# Substitutions in a minibinder against a clostridial ACT domain-containing protein

The target is an ACT domain-containing protein from Clostridia, possibly represented here by a single domain.

Target sequence: MAKRKTSKDKRETFYLVREDVLPDVFLKVIEVKRRLDSSHSTTVSEAVRDVGISRSAYYKYRTAIRDTMSFTDKPVKTLLLVTESTDRIVQRCLDVFFESGVTVLSFQQGLPMNGLVHALVTFQTAVGQEGIEVLISKLSMTRGVVQIITPKS

Starting binder sequence: MSAELERDLARAIREFKRRDGESDSDFSNRLMKKLLDIVFDYLARNSGGDSSPSNPAFTLTLA

In silico complex, binder last:
Amino acid sequence: MAKRKTSKDKRETFYLVREDVLPDVFLKVIEVKRRLDSSHSTTVSEAVRDVGISRSAYYKYRTAIRDTMSFTDKPVKTLLLVTESTDRIVQRCLDVFFESGVTVLSFQQGLPMNGLVHALVTFQTAVGQEGIEVLISKLSMTRGVVQIITPKS
Amino acid sequence: MSAELERDLARAIREFKRRDGESDSDFSNRLMKKLLDIVFDYLARNSGGDSSPSNPAFTLTLA
Repeated sequence: MAKRKTSKDKRETFYLVREDVLPDVFLKVIEVKRRLDSSHSTTVSEAVRDVGISRSAYYKYRTAIRDTMSFTDKPVKTLLLVTESTDRIVQRCLDVFFESGVTVLSFQQGLPMNGLVHALVTFQTAVGQEGIEVLISKLSMTRGVVQIITPKS
Repeated sequence: MSAELERDLARAIREFKRRDGESDSDFSNRLMKKLLDIVFDYLARNSGGDSSPSNPAFTLTLA
């Protein structure tokens, strides 16, 4: 029986706490994380030095302190586009995604069949169902888009 | 994947820099768009005429 996990669940329990009551060291841990996430070339040593905490303090708390954006996973969605195979139609559709406030994670395109291309765009979004409907509407108005297939969930 | 395409993609990844104040999402999207442009341009050059830059099947994932 895996009772050790239940007895240790208290250490993995998270609470929501207002920023203004947090000790400064925890705010600095969050800031180090933001710098590392925003730059691929920044090392932990550079970030902790610039922010003003020790490496040991950072590693001690880095998995225990998260801001609410990192705590809430953004939903991942996929759309299947059926387009004509000519005139850069797929590229124009991709521009609609890039302009829509979603994060494009993956693009896959198959061989043309009967002059049609099937393309899968996987994206991450904080926009709700209404924003996804706006995205679909813009895609459907793009010349050369024949069909858009949405996931039921 | 050809050696030319792989070198062009690798150079783009290495040289691509975040703009001041740019979010992770905006950075990721700009990089994805740059890489897709490189792939589509390569396919167009190597298809022997532009019947379709979307002809070849491919996948590009940032993960």

All structures, and all gains, losses and unchanged results described here, are computed rather than measured.

## The second helix and the loop that follows it

Phe40 to Leu, in the binder's second helix, decreases predicted affinity relative to the starting design. Phe40 lies against target Gln91, Leu94 and Phe107, whereas Leu keeps only the contact with Gln91. The binder shifts, bringing its Asn29 against target Thr103 and its Asp41 into a salt bridge with target Arg88, while its Ser25 loses a hydrogen bond to Thr103. The smaller side chain probably covers the hydrophobic patch less well, and the starting design remains the running best.

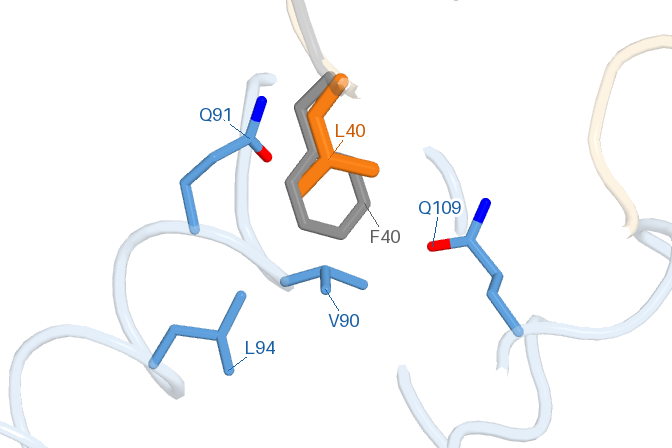
Binder Phe40 to Leu, with the old side chain in gray, the new one in orange, and target Val90, Gln91, Leu94 and Gln109 in blue. These views use one predicted model apiece and draw its polar contacts as dashes; only those that persist from model to model count as bonds in the text.

Asp37 to Ser in the same helix, combined with Ser54 to Asn in the following loop, ranks about level with the running best. Position 37 has no stable contact with the target in either form, and position 54 gives up a marginal one with target Pro112. The salt bridge between binder Lys33 and target Asp95 also disappears, which suggests that it is not essential. Neither substitution is kept.

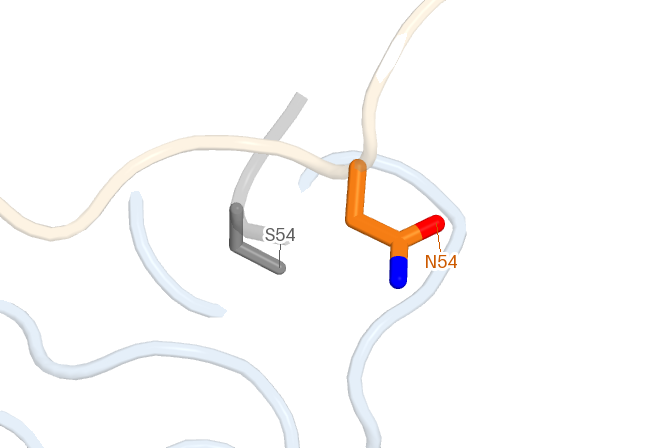
The Ser54 to Asn substitution in the binder.

Pro56 to Leu, further along the loop, leaves predicted binding essentially unchanged and is not adopted. Proline only grazes target Gln109 and Leu111, while Leu56 forms a backbone hydrogen bond to Gln109. The larger side chain finds no packing of its own, which may explain the neutral result.

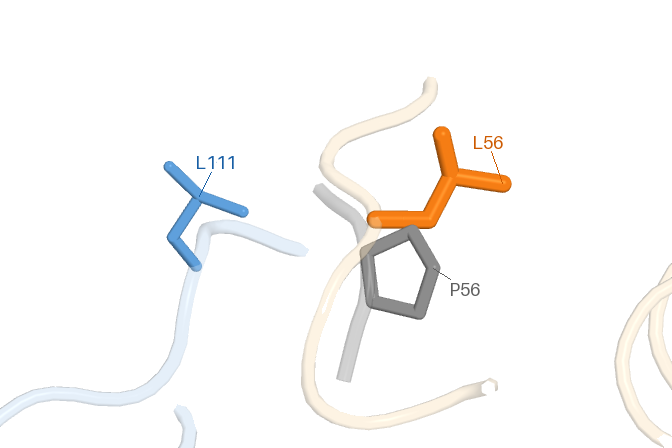
Binder Pro56 to Leu beside target Leu111.

Leu36 to Met, in the second helix, scores far below the running best and is discarded. Leu36 rests on target Leu94 and Phe107, but with Met the binder cannot be placed reliably on the target. Both residues are hydrophobic and similar in size, so the patch seems to prefer the branched shape of leucine to a longer, more flexible chain.

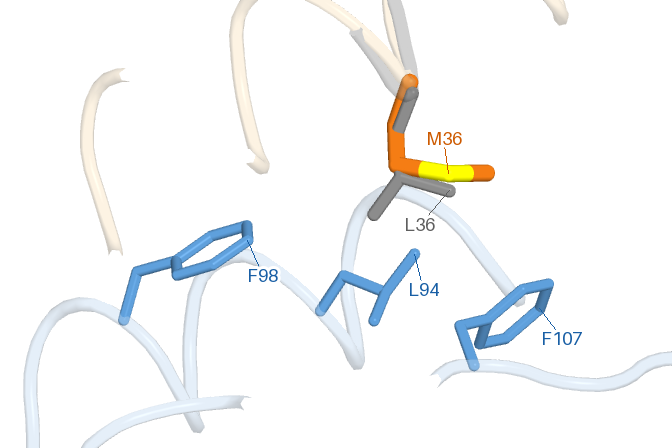
Binder Leu36 to Met with target Leu94, Phe98 and Phe107.

## The paired strand and its approach

Ala57 to Arg at the end of the loop, together with Leu60 to Phe in the binder's strand, is strongly disfavored by the calculation. In the running best, Ala57 sits against target Gly110 and Leu111, and Leu60 pairs its backbone with that of target Phe107. The variant has no dependable binding geometry and is dropped. Added bulk could disturb the strand pairing, although the effects of the two substitutions cannot be separated.

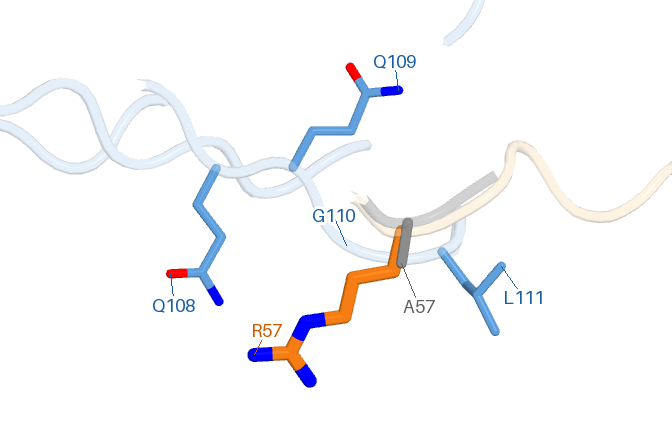
Binder Ala57 to Arg with target Gln108, Gln109, Gly110 and Leu111.

With Phe58 to Asp and Leu60 to Ile, both in the strand, predicted binding is much weaker. Phe58 normally contacts target Phe107 and Gln109 and shares a backbone hydrogen bond with Gln109, next to the pairing between binder Leu60 and target Phe107. The new complex is too uncertain for contacts to be assigned. Placing a charge where a ring covered a nonpolar surface is a plausible cause, but Ile60 may contribute, and both are set aside.

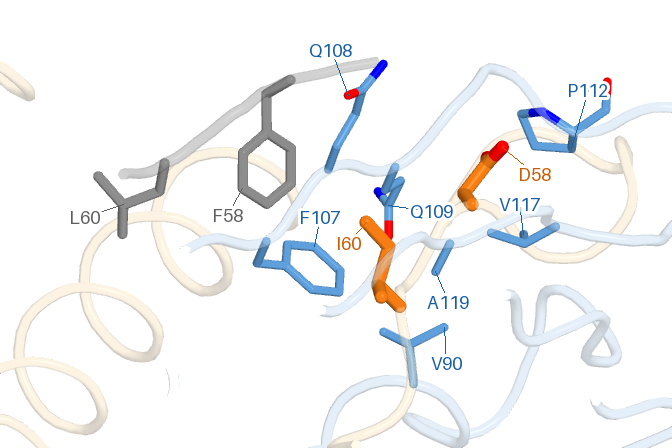
Binder Phe58 to Asp and Leu60 to Ile, with target residues including Val90, Phe107, Gln108 and Gln109.

A variant carrying Pro56 to Ala in the loop and Phe58 to Tyr in the strand ranks far lower than the running best and is not retained. Pro56 has only glancing contact with target Gln109 and Leu111, whereas Phe58 is seated on target Phe107 and Gln109. No trustworthy arrangement emerges after the change. Because position 56 tolerates Leu, suspicion falls on the tyrosine hydroxyl, which is costly to bury without a partner, but Tyr58 is not tested alone.

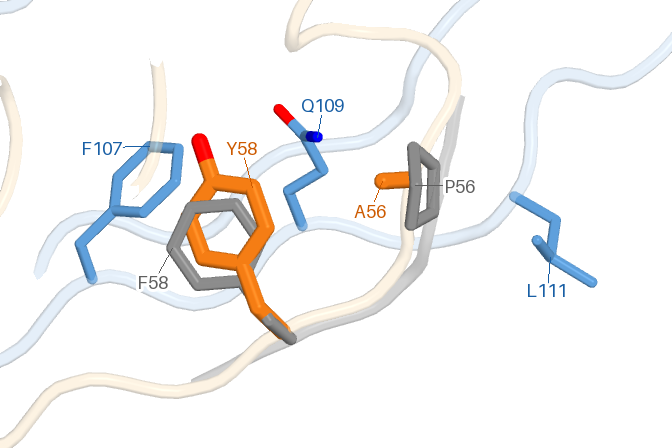
Binder Pro56 to Ala and Phe58 to Tyr with target Phe107, Gln109 and Leu111.

Ser54 to Arg, in the loop, has no appreciable effect on predicted affinity. The faint contact of Ser54 with target Pro112 is lost, as is the packing of binder Asn55 on that proline, and the arginine finds no lasting partner. Contact with Pro112 therefore appears to matter little, and the running best stays as it is.

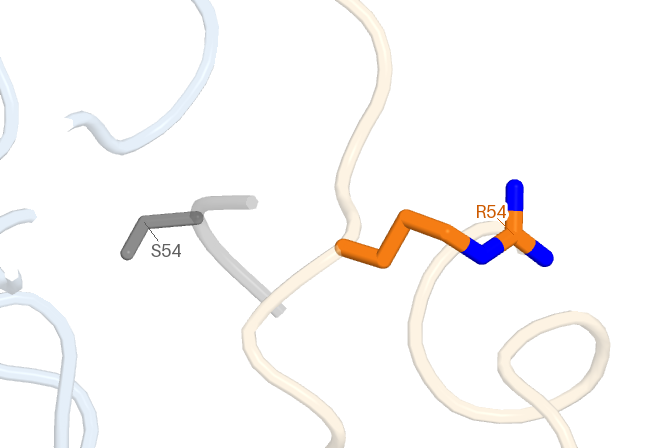
The Ser54 to Arg substitution in the binder.

## The hydrophobic patch and the periphery

Phe40 to Trp in the second helix, with Thr61 to Ala in the strand, scores below the running best. Trp keeps the contacts with target Gln91, Leu94 and Phe107 and also reaches target Val90. Ala61 still touches target Ser106 but lacks the hydroxyl for the hydrogen bond that Thr makes to it. Either the lost bond or an awkward fit of the larger ring could account for the decrease, and the pair is rejected.

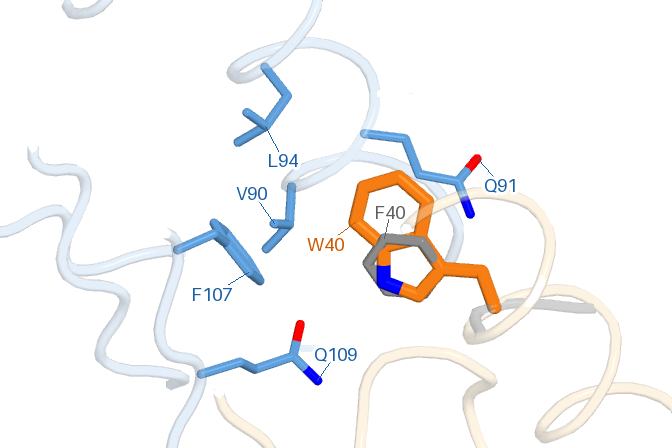
Binder Phe40 to Trp with target Val90, Gln91, Leu94, Phe107 and Gln109.

Arg18 to Gln and Pro53 to Ser, in separate loops, are together neither favored nor disfavored by the calculation. Arg18 brushes target Ser38, whereas Gln18 lies against target Arg62 and hydrogen bonds to it. Position 53 has no persistent contact before or after. Binder Asp24 gains a salt bridge with target Lys33, and binder Ser25 switches its hydrogen bond from target Thr103 to target Asp37. These rearranged polar contacts bring no net benefit, so the starting design still stands.

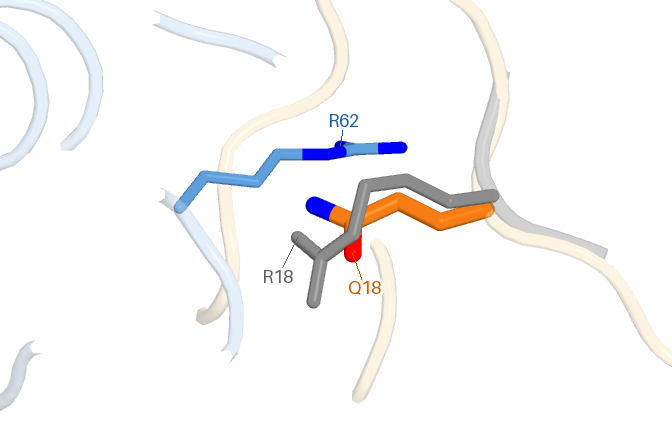
Binder Arg18 to Gln beside target Arg62.

Asp8 to Leu in the first helix, combined with Pro53 to Ala in the loop before the strand, increases predicted affinity. The binder shifts on the target, but neither position makes a stable contact in either form, so the contacts do not explain the gain. Leucine may stabilize the helix, or alanine may let the loop relax. The variant becomes the running best, and both substitutions are carried forward.

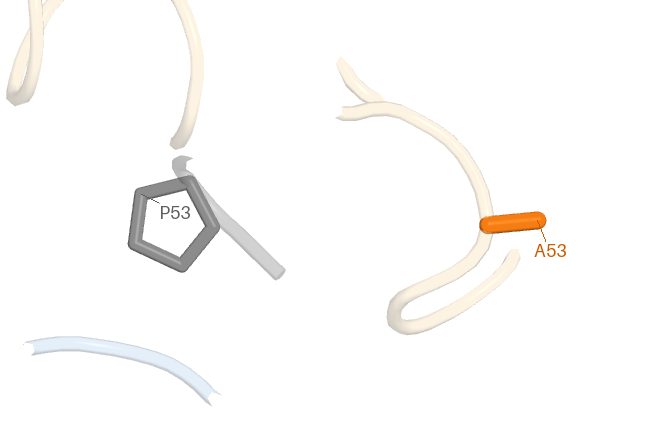
The Pro53 to Ala substitution in the binder.

## The junction of loop and strand

With Pro56 to Gly added to this design, predicted binding is stronger. In the running best, Pro56 already makes a backbone hydrogen bond to target Gln109, and Gly preserves it as the binder repositions. Leu was neutral here in the starting design, so the benefit may come from the unusual backbone freedom of glycine more than from simply removing proline. Gly56 joins the running best.

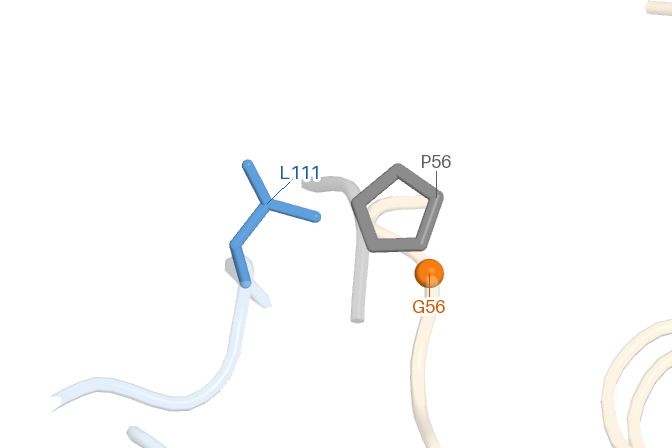
Binder Pro56 to Gly beside target Leu111.

Ala57 to Arg in the loop, now paired with Leu62 to Met in the strand, ranks lower and is not kept. Arg57 lies against target Gly110 and Leu111 as alanine does, and Met62 retains the backbone hydrogen bond with target Leu105. The unchanged contacts reveal neither the cause of the decrease nor which substitution is responsible.

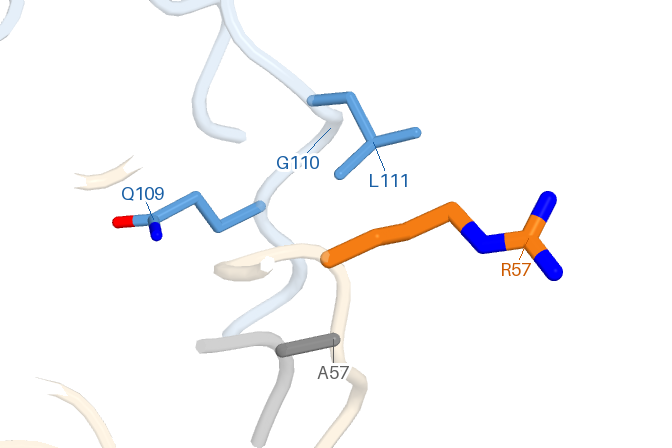
Binder Ala57 to Arg with target Gln109, Gly110 and Leu111.

When Ala57 to Trp and Phe58 to Leu are introduced where the loop meets the strand, predicted affinity decreases sharply. The original residues cover target Gly110 and Leu111, and target Phe107 and Gln109, respectively, while the variant settles into no credible binding mode. Tryptophan may crowd a site suited to alanine, leucine may be a poor replacement for the aromatic ring, or both may apply. The running best is unchanged.

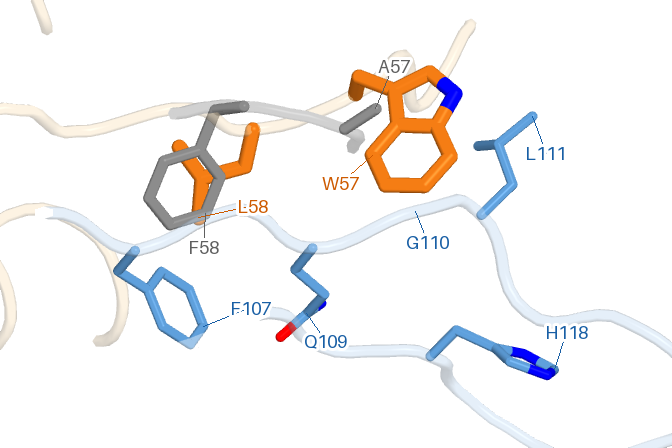
Binder Ala57 to Trp and Phe58 to Leu with target Phe107, Gln109, Gly110, Leu111 and His118.

## The flanking loops and the helical face

Lys17 to Arg, in the loop after the first helix, scores about the same as the running best and is not carried forward. Neither side chain engages the target steadily, and the positive charge is conserved, which is consistent with a neutral result.

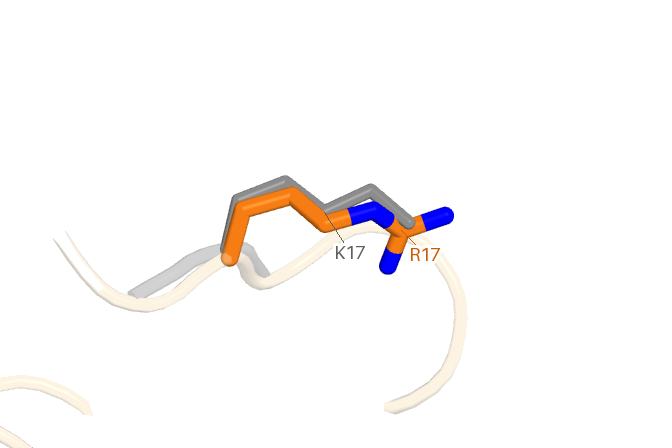
The Lys17 to Arg substitution in the binder.

Ser51 to Pro in the loop before the strand, with Ala63 to Asn at the C terminus, is favored by the calculation. Ser51 has no stable contact, Pro51 lightly touches target Arg88, and position 63 remains without a steady partner. The binder shifts, and its Ser52 gains backbone hydrogen bonds with the backbones of target Asp87 and Arg88. Proline may hold the loop in a shape suited to this pairing, although a contribution from Asn63 cannot be excluded. Both enter the running best.

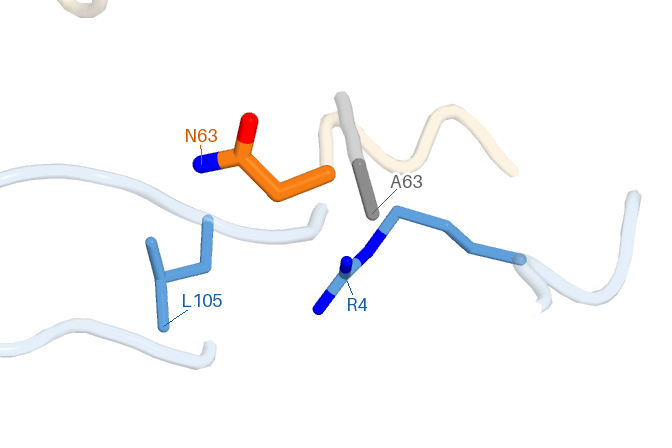
Binder Ala63 to Asn with target Arg4 and Leu105.

Leu36 to Pro in the second helix, together with Asn55 to Tyr in the loop, ranks far lower and is discarded. In the running best, Leu36 nestles against target Leu94, Phe98 and Phe107, while Asn55 only skims target Gln109. The placement of the variant is unresolved. Proline probably disrupts the helix and removes the leucine packing that Met also failed to replace, but the effect of Tyr55 is not isolated.

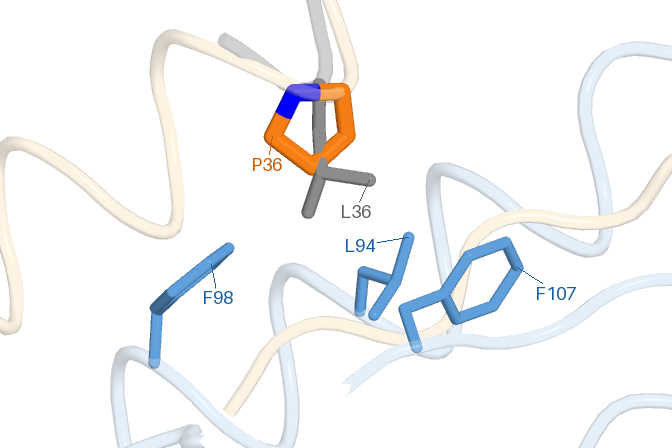
Binder Leu36 to Pro with target Leu94, Phe98 and Phe107.

## The interface as a whole

The best design overall carries Asp8 to Leu, Ser51 to Pro, Pro53 to Ala, Pro56 to Gly and Ala63 to Asn. It ranks far higher than the starting design, and its interface is predicted with confidence.

Final binder sequence: MSAELERLLARAIREFKRRDGESDSDFSNRLMKKLLDIVFDYLARNSGGDPSASNGAFTLTLN

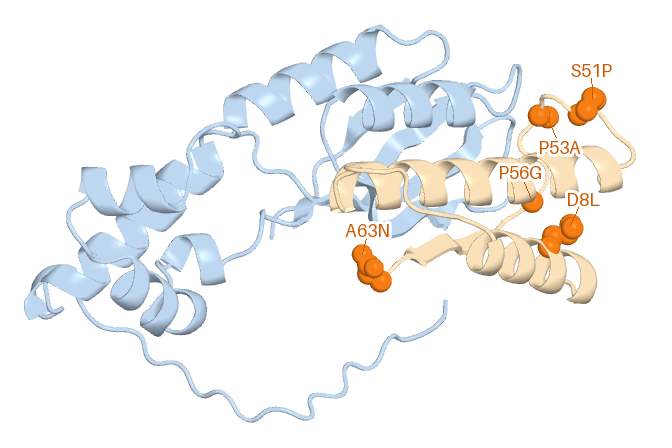
The final complex, with the target in pale blue, the binder in pale orange, and side chains that differ from the start as orange spheres.

The predictions favor a binder that lays a helix over the target's hydrophobic surface at Leu94, Phe98, Val104 and Phe107. Binder Met32, Leu36 and Phe40 provide this cover, and single substitutions support a branched leucine at 36 and a phenyl ring at 40. Around them, binder Ser25 hydrogen bonds to target Thr103, binder Asn29 bonds to the backbone of target Val102 and Val104, and binder Lys33 pairs with target Asp95. These polar residues and Met32 are not themselves varied.

The favored design also pairs a strand with target residues 105 to 109, through the backbones of binder Phe58, Leu60 and Leu62. The calculations prefer keeping a small Ala at 57, Phe at 58, Leu at 60 and 62, and a Thr at 61 whose hydroxyl meets target Ser106, though this evidence comes entirely from paired substitutions.

Every predicted gain includes a change in the binder loop leading to that strand. Gly at 56 helps as a single substitution, while Pro51 and Ala53 belong to favorable pairs, and the resulting loop makes backbone hydrogen bonds with target Ser85, Asp87, Arg88 and Gln109. The predictions thus favor tuning the backbone of this loop while preserving the hydrophobic contacts. They argue against Met at 36 and Leu at 40 and, less directly, against proline in the contact helix, bulky residues at 57 and replacement of Phe58.